Client: My starting design is a nanobody against a DUF721 domain-containing protein from a Bacteroidota bacterium.

Target: MKKGNQKTLGDAIEEYLKAFRLDGKLAETRAISSWEKLMGPAISKHTKSIYIKNKTLYISFDSAVLRKELSFAKDKIKSMLNKEAGIEVITEVFLS

Nanobody: EVQLVESGGGLVQAGGSLRLSCVASGITQISDYMAWYRQPPGNERDWVATILPSLTRYADSVKGRFTVSRDNAKNTLYLQMNSLEPEDTATYYCWDILGQIWGQGTLVTVSS

How does it sit?

Consultant: Every structure and effect on binding here is a computed estimate, not a measurement. Numbering is sequential, rather than by an antibody scheme.

The nanobody lies against the target's helices. Its CDR3 residues Trp95, Ile97, Leu98 and Gln100 cover the target's Leu38, Met39, Lys76 and Met80. Its Tyr33 and Ser54 hydrogen-bond to target Glu69, while its Arg57 rests on target Ala42 and hydrogen-bonds to His46.

Client: What does S54N, in CDR2, do to the interaction?

Consultant: Nothing notable is predicted. Asn54 keeps serine's backbone and side-chain hydrogen bonds to target Glu69 and adds some packing there, without evident benefit. The starting design remains the template for further mutations.

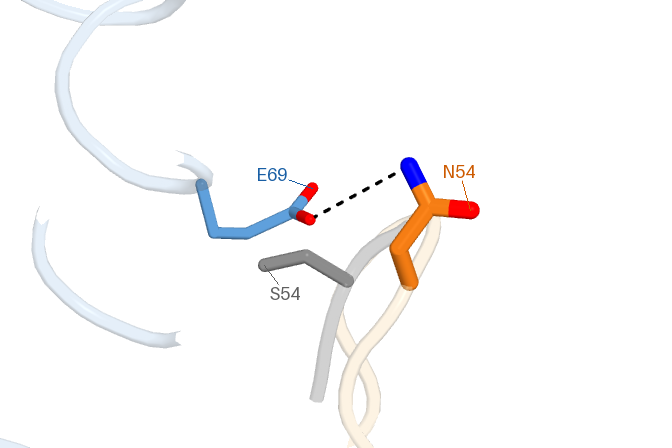
S54N beside target Glu69, with the old side chain gray, the new one orange and target residues blue. Throughout, dashed lines are the polar contacts of just the one model drawn; some don't hold up in repeat predictions, and the text doesn't count them.

Client: With L98G in CDR3, would the complex be more or less stable?

Consultant: Far less stable, by prediction. Leu98 lies against the target's Met39 and Lys76, and with glycine the model finds no reliable binding arrangement. Removing the side chain probably uncovers a greasy patch and makes the loop floppier.

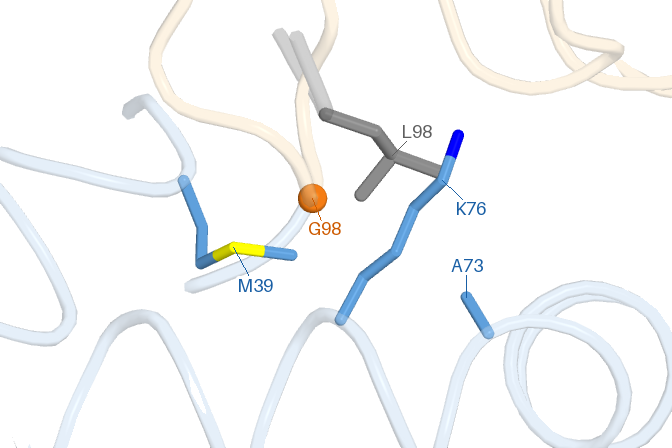
L98G with target Met39, Ala73 and Lys76.

Client: What follows from Y33R, S54D and R57I together?

Consultant: Predicted binding becomes much weaker, and the nanobody has no dependable placement. The mutations replace its hydrogen-bonding partners for target Glu69 and His46, along with the ring against Leu70. Asp54 might also repel Glu69, but no single mutation can be blamed.

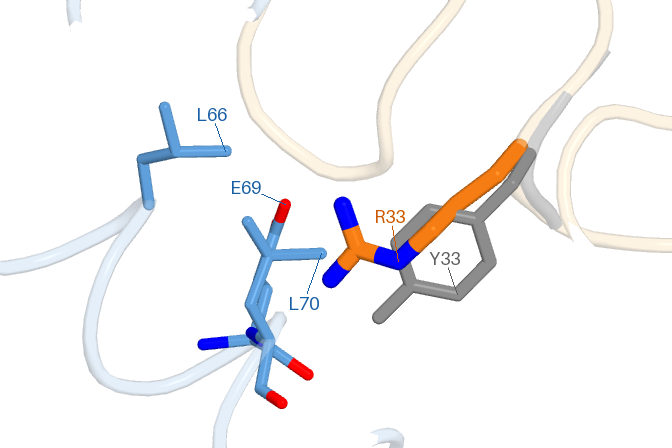
Y33R with target Leu66, Glu69 and Leu70.

Client: Is the design with I97L, L98V and G99A tighter or looser?

Consultant: Much looser in the model, with no trustworthy docking. In the template, Ile97 and Leu98 both meet target Met39, while Gly99 has no steady contact. These mutations preserve hydrophobicity, so side-chain shape or loop geometry may matter too.

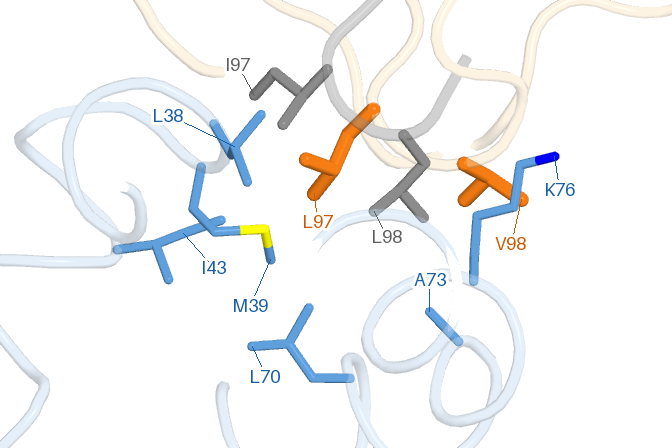
I97L and L98V with target Leu38, Met39, Ala73 and Lys76.

Client: How do Y33F, W95F and L98E affect the interaction?

Consultant: They are predicted to loosen it. The nanobody shifts, and Phe33 loses tyrosine's hydrogen bond to the target's Glu69 backbone while reaching a wider patch that includes Met39 and Met80. Glu98 forms a salt bridge with target Lys76, but binder positions 95, 97 and 98 all leave Met39. Charge pairing apparently fails to make up for the disruption.

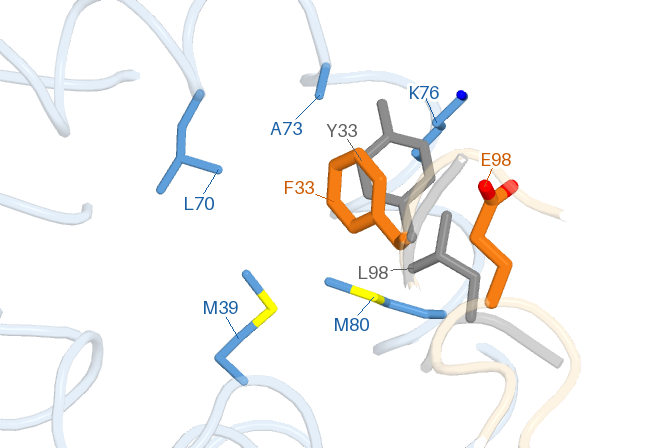
Y33F and L98E with target Met39, Leu70, Ala73, Lys76 and Met80.

Client: Would Y33F, T50G and L98V make the complex more or less stable?

Consultant: Far less stable, the model suggests, and it cannot settle on a placement. The binder loses the hydroxyl that bonds to target Glu69, the threonine against Ala42 and some bulk beside Met39. Any of these could contribute.

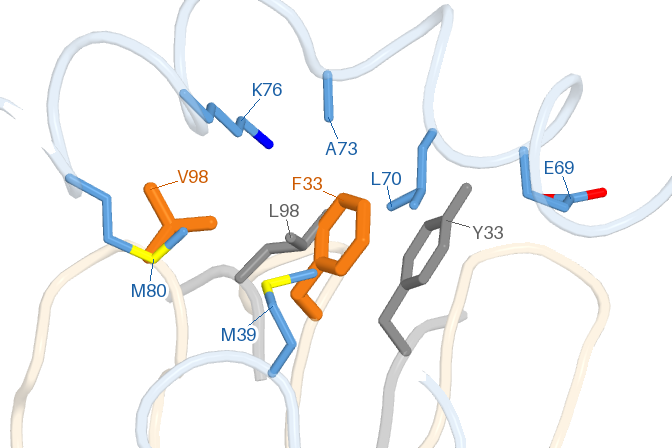
Y33F and L98V with target Met39, Glu69, Leu70 and Lys76.

Client: What is the consequence of L98H alone?

Consultant: Binding is expected to weaken greatly, again without a credible arrangement. Histidine has bulk but is more polar than leucine, which probably suits target Met39 and the hydrocarbon stem of Lys76 poorly.

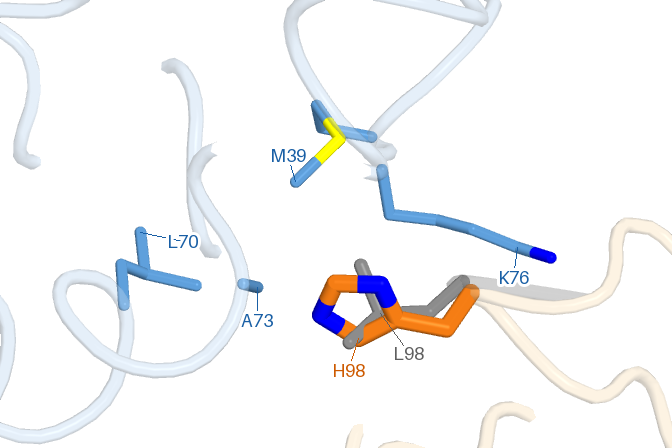
L98H with target Met39, Leu70, Ala73 and Lys76.

Client: Is L55V, in CDR2, tighter or looser than the template?

Consultant: Neither; predicted affinity is about the same. Leu55 only grazes target His46, whereas Val55 rests against Glu69. That exchange seems to matter little, so the template keeps leucine.

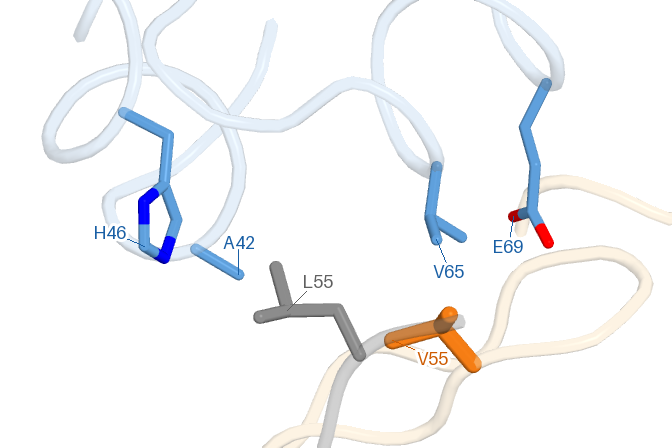
L55V with target Ala42, His46, Val65 and Glu69.

Client: What does S54G do to the interaction?

Consultant: It holds, according to the prediction. Gly54 loses the hydrogen bonds to target Glu69 and merely brushes Val65, while binder Leu52 leaves target Ile43. Those bonds look dispensable, perhaps because water can replace them. The template is unchanged.

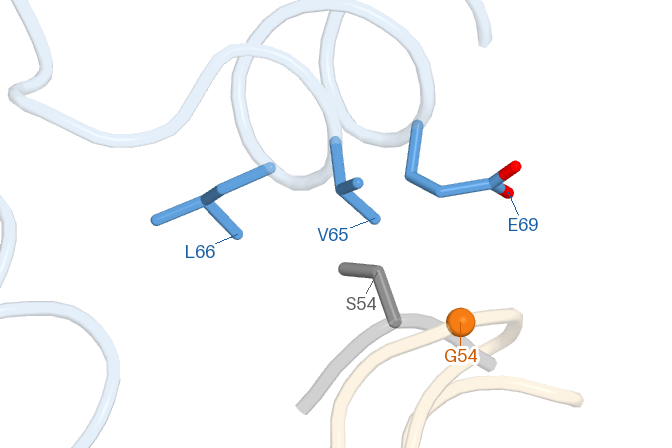
S54G with target Val65, Leu66 and Glu69.

Client: With R57D in CDR2, is the complex more or less stable?

Consultant: More stable, as modelled. Arginine's contacts with target Ala42 and His46 give way to a salt bridge between Asp57 and target Lys45. Removing a positive charge near that lysine may help as well. This design becomes the template.

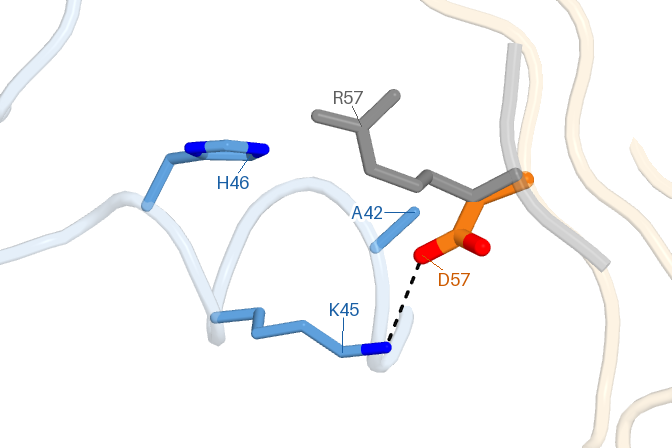
R57D with target Ala42, Lys45 and His46.

Client: What do I30G, L98F and G99N do to binding?

Consultant: Predicted binding becomes stronger. In the current template Leu98 touches target Met39 and Ala73; Phe98 keeps these and extends to Lys76, Ile77 and Met80. Gly30, in CDR1, only skims Lys76, and Asn99 has no steady contact. A large nonpolar ring filling the space between helices is the likeliest explanation, although its effect is not isolated. All three mutations carry forward.

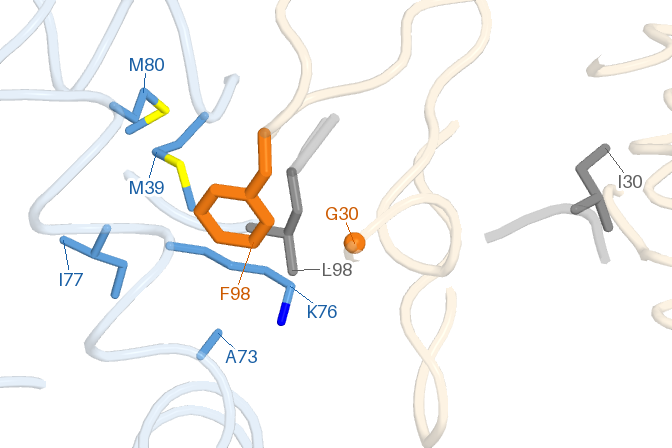
L98F and I30G with target Met39, Ala73, Lys76, Ile77 and Met80.

Client: Does S54K make that template tighter or looser?

Consultant: Neither, in the prediction. Lys54 keeps the backbone hydrogen bond to target Glu69 and lies against it, but loses serine's side-chain bond and forms no salt bridge. Nearby opposite charges need not pair, and serine stays.

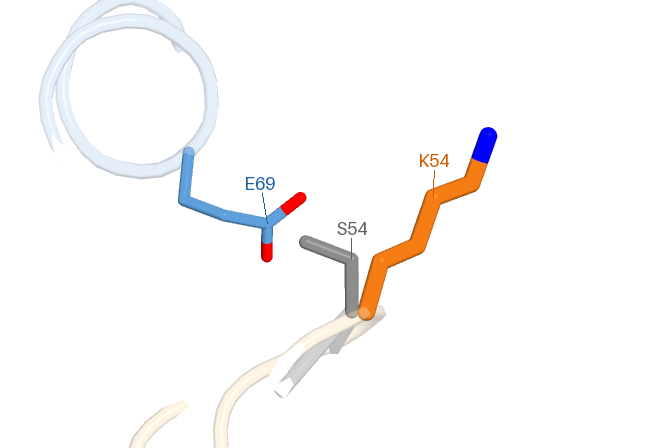
S54K beside target Glu69.

Client: How does D57Y change the interaction?

Consultant: It is predicted to tighten it. Tyr57 gives up the salt bridge to target Lys45, keeps contact with Ala42 and adds His46. Binder Leu55 also meets target Val65. Broad ring packing seems worth more here than the charge pair, and like aspartate, tyrosine puts no positive charge near Lys45. This is the new template.

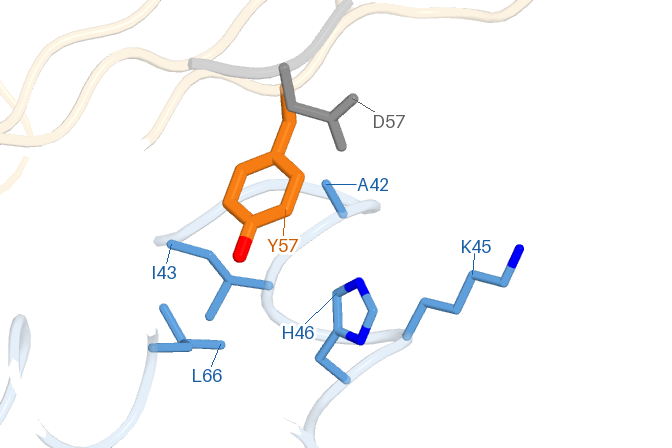
D57Y with target Ala42, Ile43, Lys45 and His46.

Client: Would G30D, T50I and P53L leave the complex more or less stable?

Consultant: Less stable, by computation. Asp30 still only skims target Lys76, Ile50 makes firmer contact with Ile43, and Leu53 adds Phe72 and a backbone hydrogen bond to Glu69. Yet binder Trp95 loses its hydrogen bond to the target's Leu38 backbone, and Gln100 leaves Met80 and Glu84. Gains in CDR2 may come at the expense of CDR3's seating.

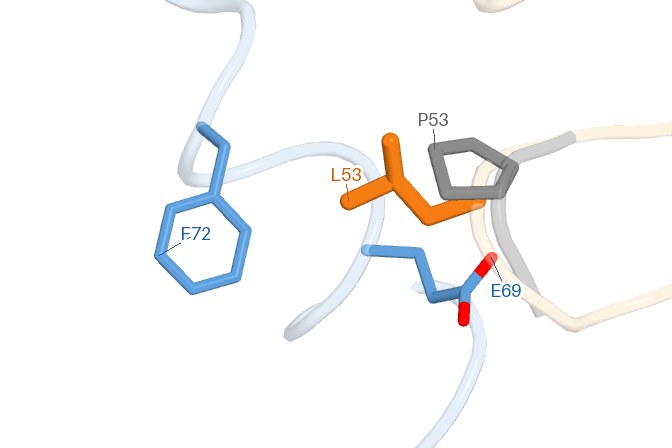
P53L with target Glu69 and Phe72.

Client: What follows from S54N, W95F and F98Y?

Consultant: Binding is expected to weaken. Asn54 keeps its bonds to target Glu69, but Phe95 cannot donate tryptophan's hydrogen bond and hardly reaches Leu38. Tyr98 retains target Ala73 and Lys76 while losing Met39, Ile77 and Met80, perhaps because its hydroxyl resists burial. S54N was neutral on the earlier template, so suspicion falls on the two aromatic swaps.

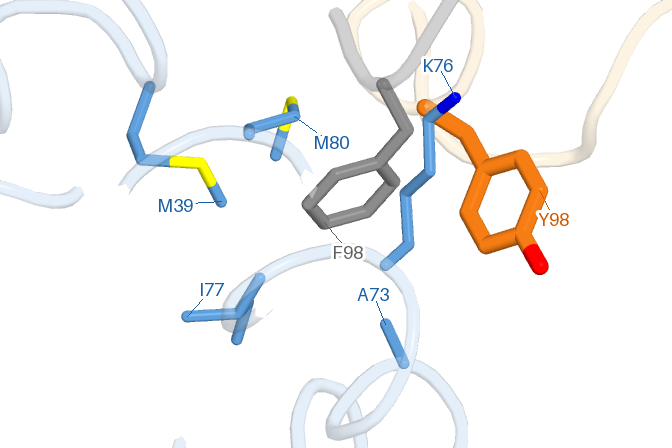
F98Y with target Met39, Ala73, Lys76, Ile77 and Met80.

Client: Is D32S, in CDR1, tighter or looser?

Consultant: Neither; modelled affinity roughly matches the template. Neither aspartate nor serine contacts the target steadily here, which probably explains the indifference. Asp32 stays.

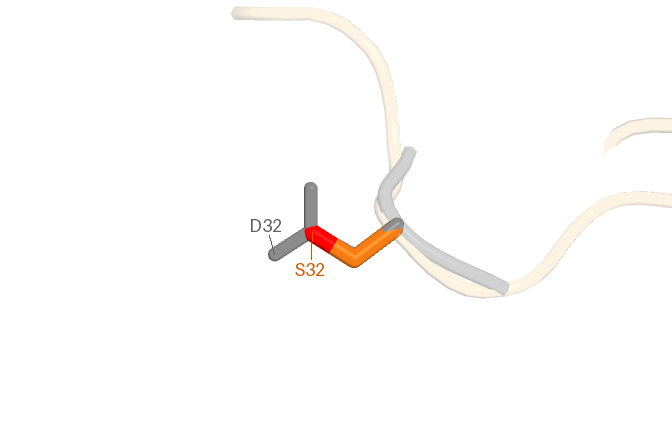
D32S, with no target residue close enough to draw.

Client: What does I97R do to the interaction?

Consultant: It loosens it greatly in the prediction. Arg97 keeps isoleucine's contact with target Met39, hydrogen-bonds to its backbone and reaches Leu38. However, binder Trp95 loses its bond to Leu38, and Gln100 and Leu52 leave target Met80 and Ile43, respectively. A long, charged side chain probably unsettles this hydrophobic cluster.

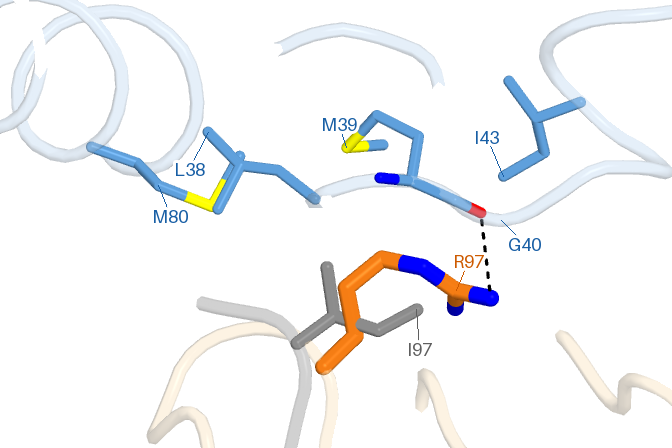
I97R with target Leu38, Met39, Gly40, Ile43 and Met80.

Client: Which design is best overall?

Consultant: The one carrying I30G, R57Y, L98F and G99N, which is predicted to bind far better than the start, with a confidently modelled interface.

Its sequence: EVQLVESGGGLVQAGGSLRLSCVASGITQGSDYMAWYRQPPGNERDWVATILPSLTYYADSVKGRFTVSRDNAKNTLYLQMNSLEPEDTATYYCWDIFNQIWGQGTLVTVSS

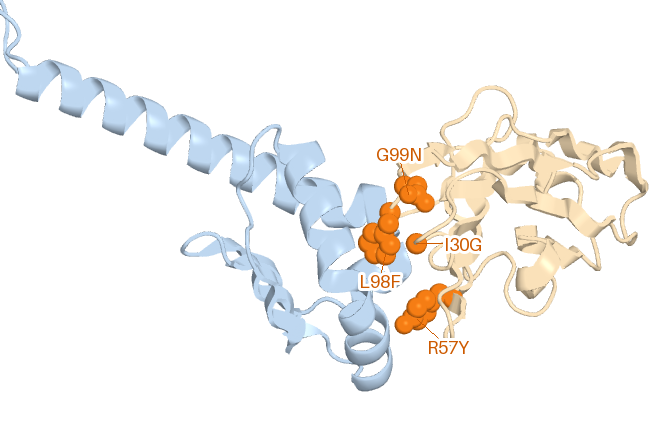
The final complex, with the target pale blue, the binder pale orange and side chains that differ from the start as orange spheres.

Client: What does this target want from a binder?

Consultant: The predictions favor a hydrophobic CDR3 around the target's Met39. That means a large nonpolar side chain at binder position 98, with phenylalanine reaching target Ile77 and Met80, alongside Ile97 and a Trp95 that hydrogen-bonds to the Leu38 backbone. At binder position 57 they favor tyrosine against target Ala42 and His46, ahead of aspartate and then arginine. Binder Tyr33 bonds to the target's Glu69 backbone and looks worth keeping, though it is never varied alone.

Binder position 54 tolerates varied side chains, and 32 and 55 each accept a modest swap. The predictions disfavor glycine or polar residues at 98, arginine at 97, and new contacts that come at the cost of those CDR3 already makes.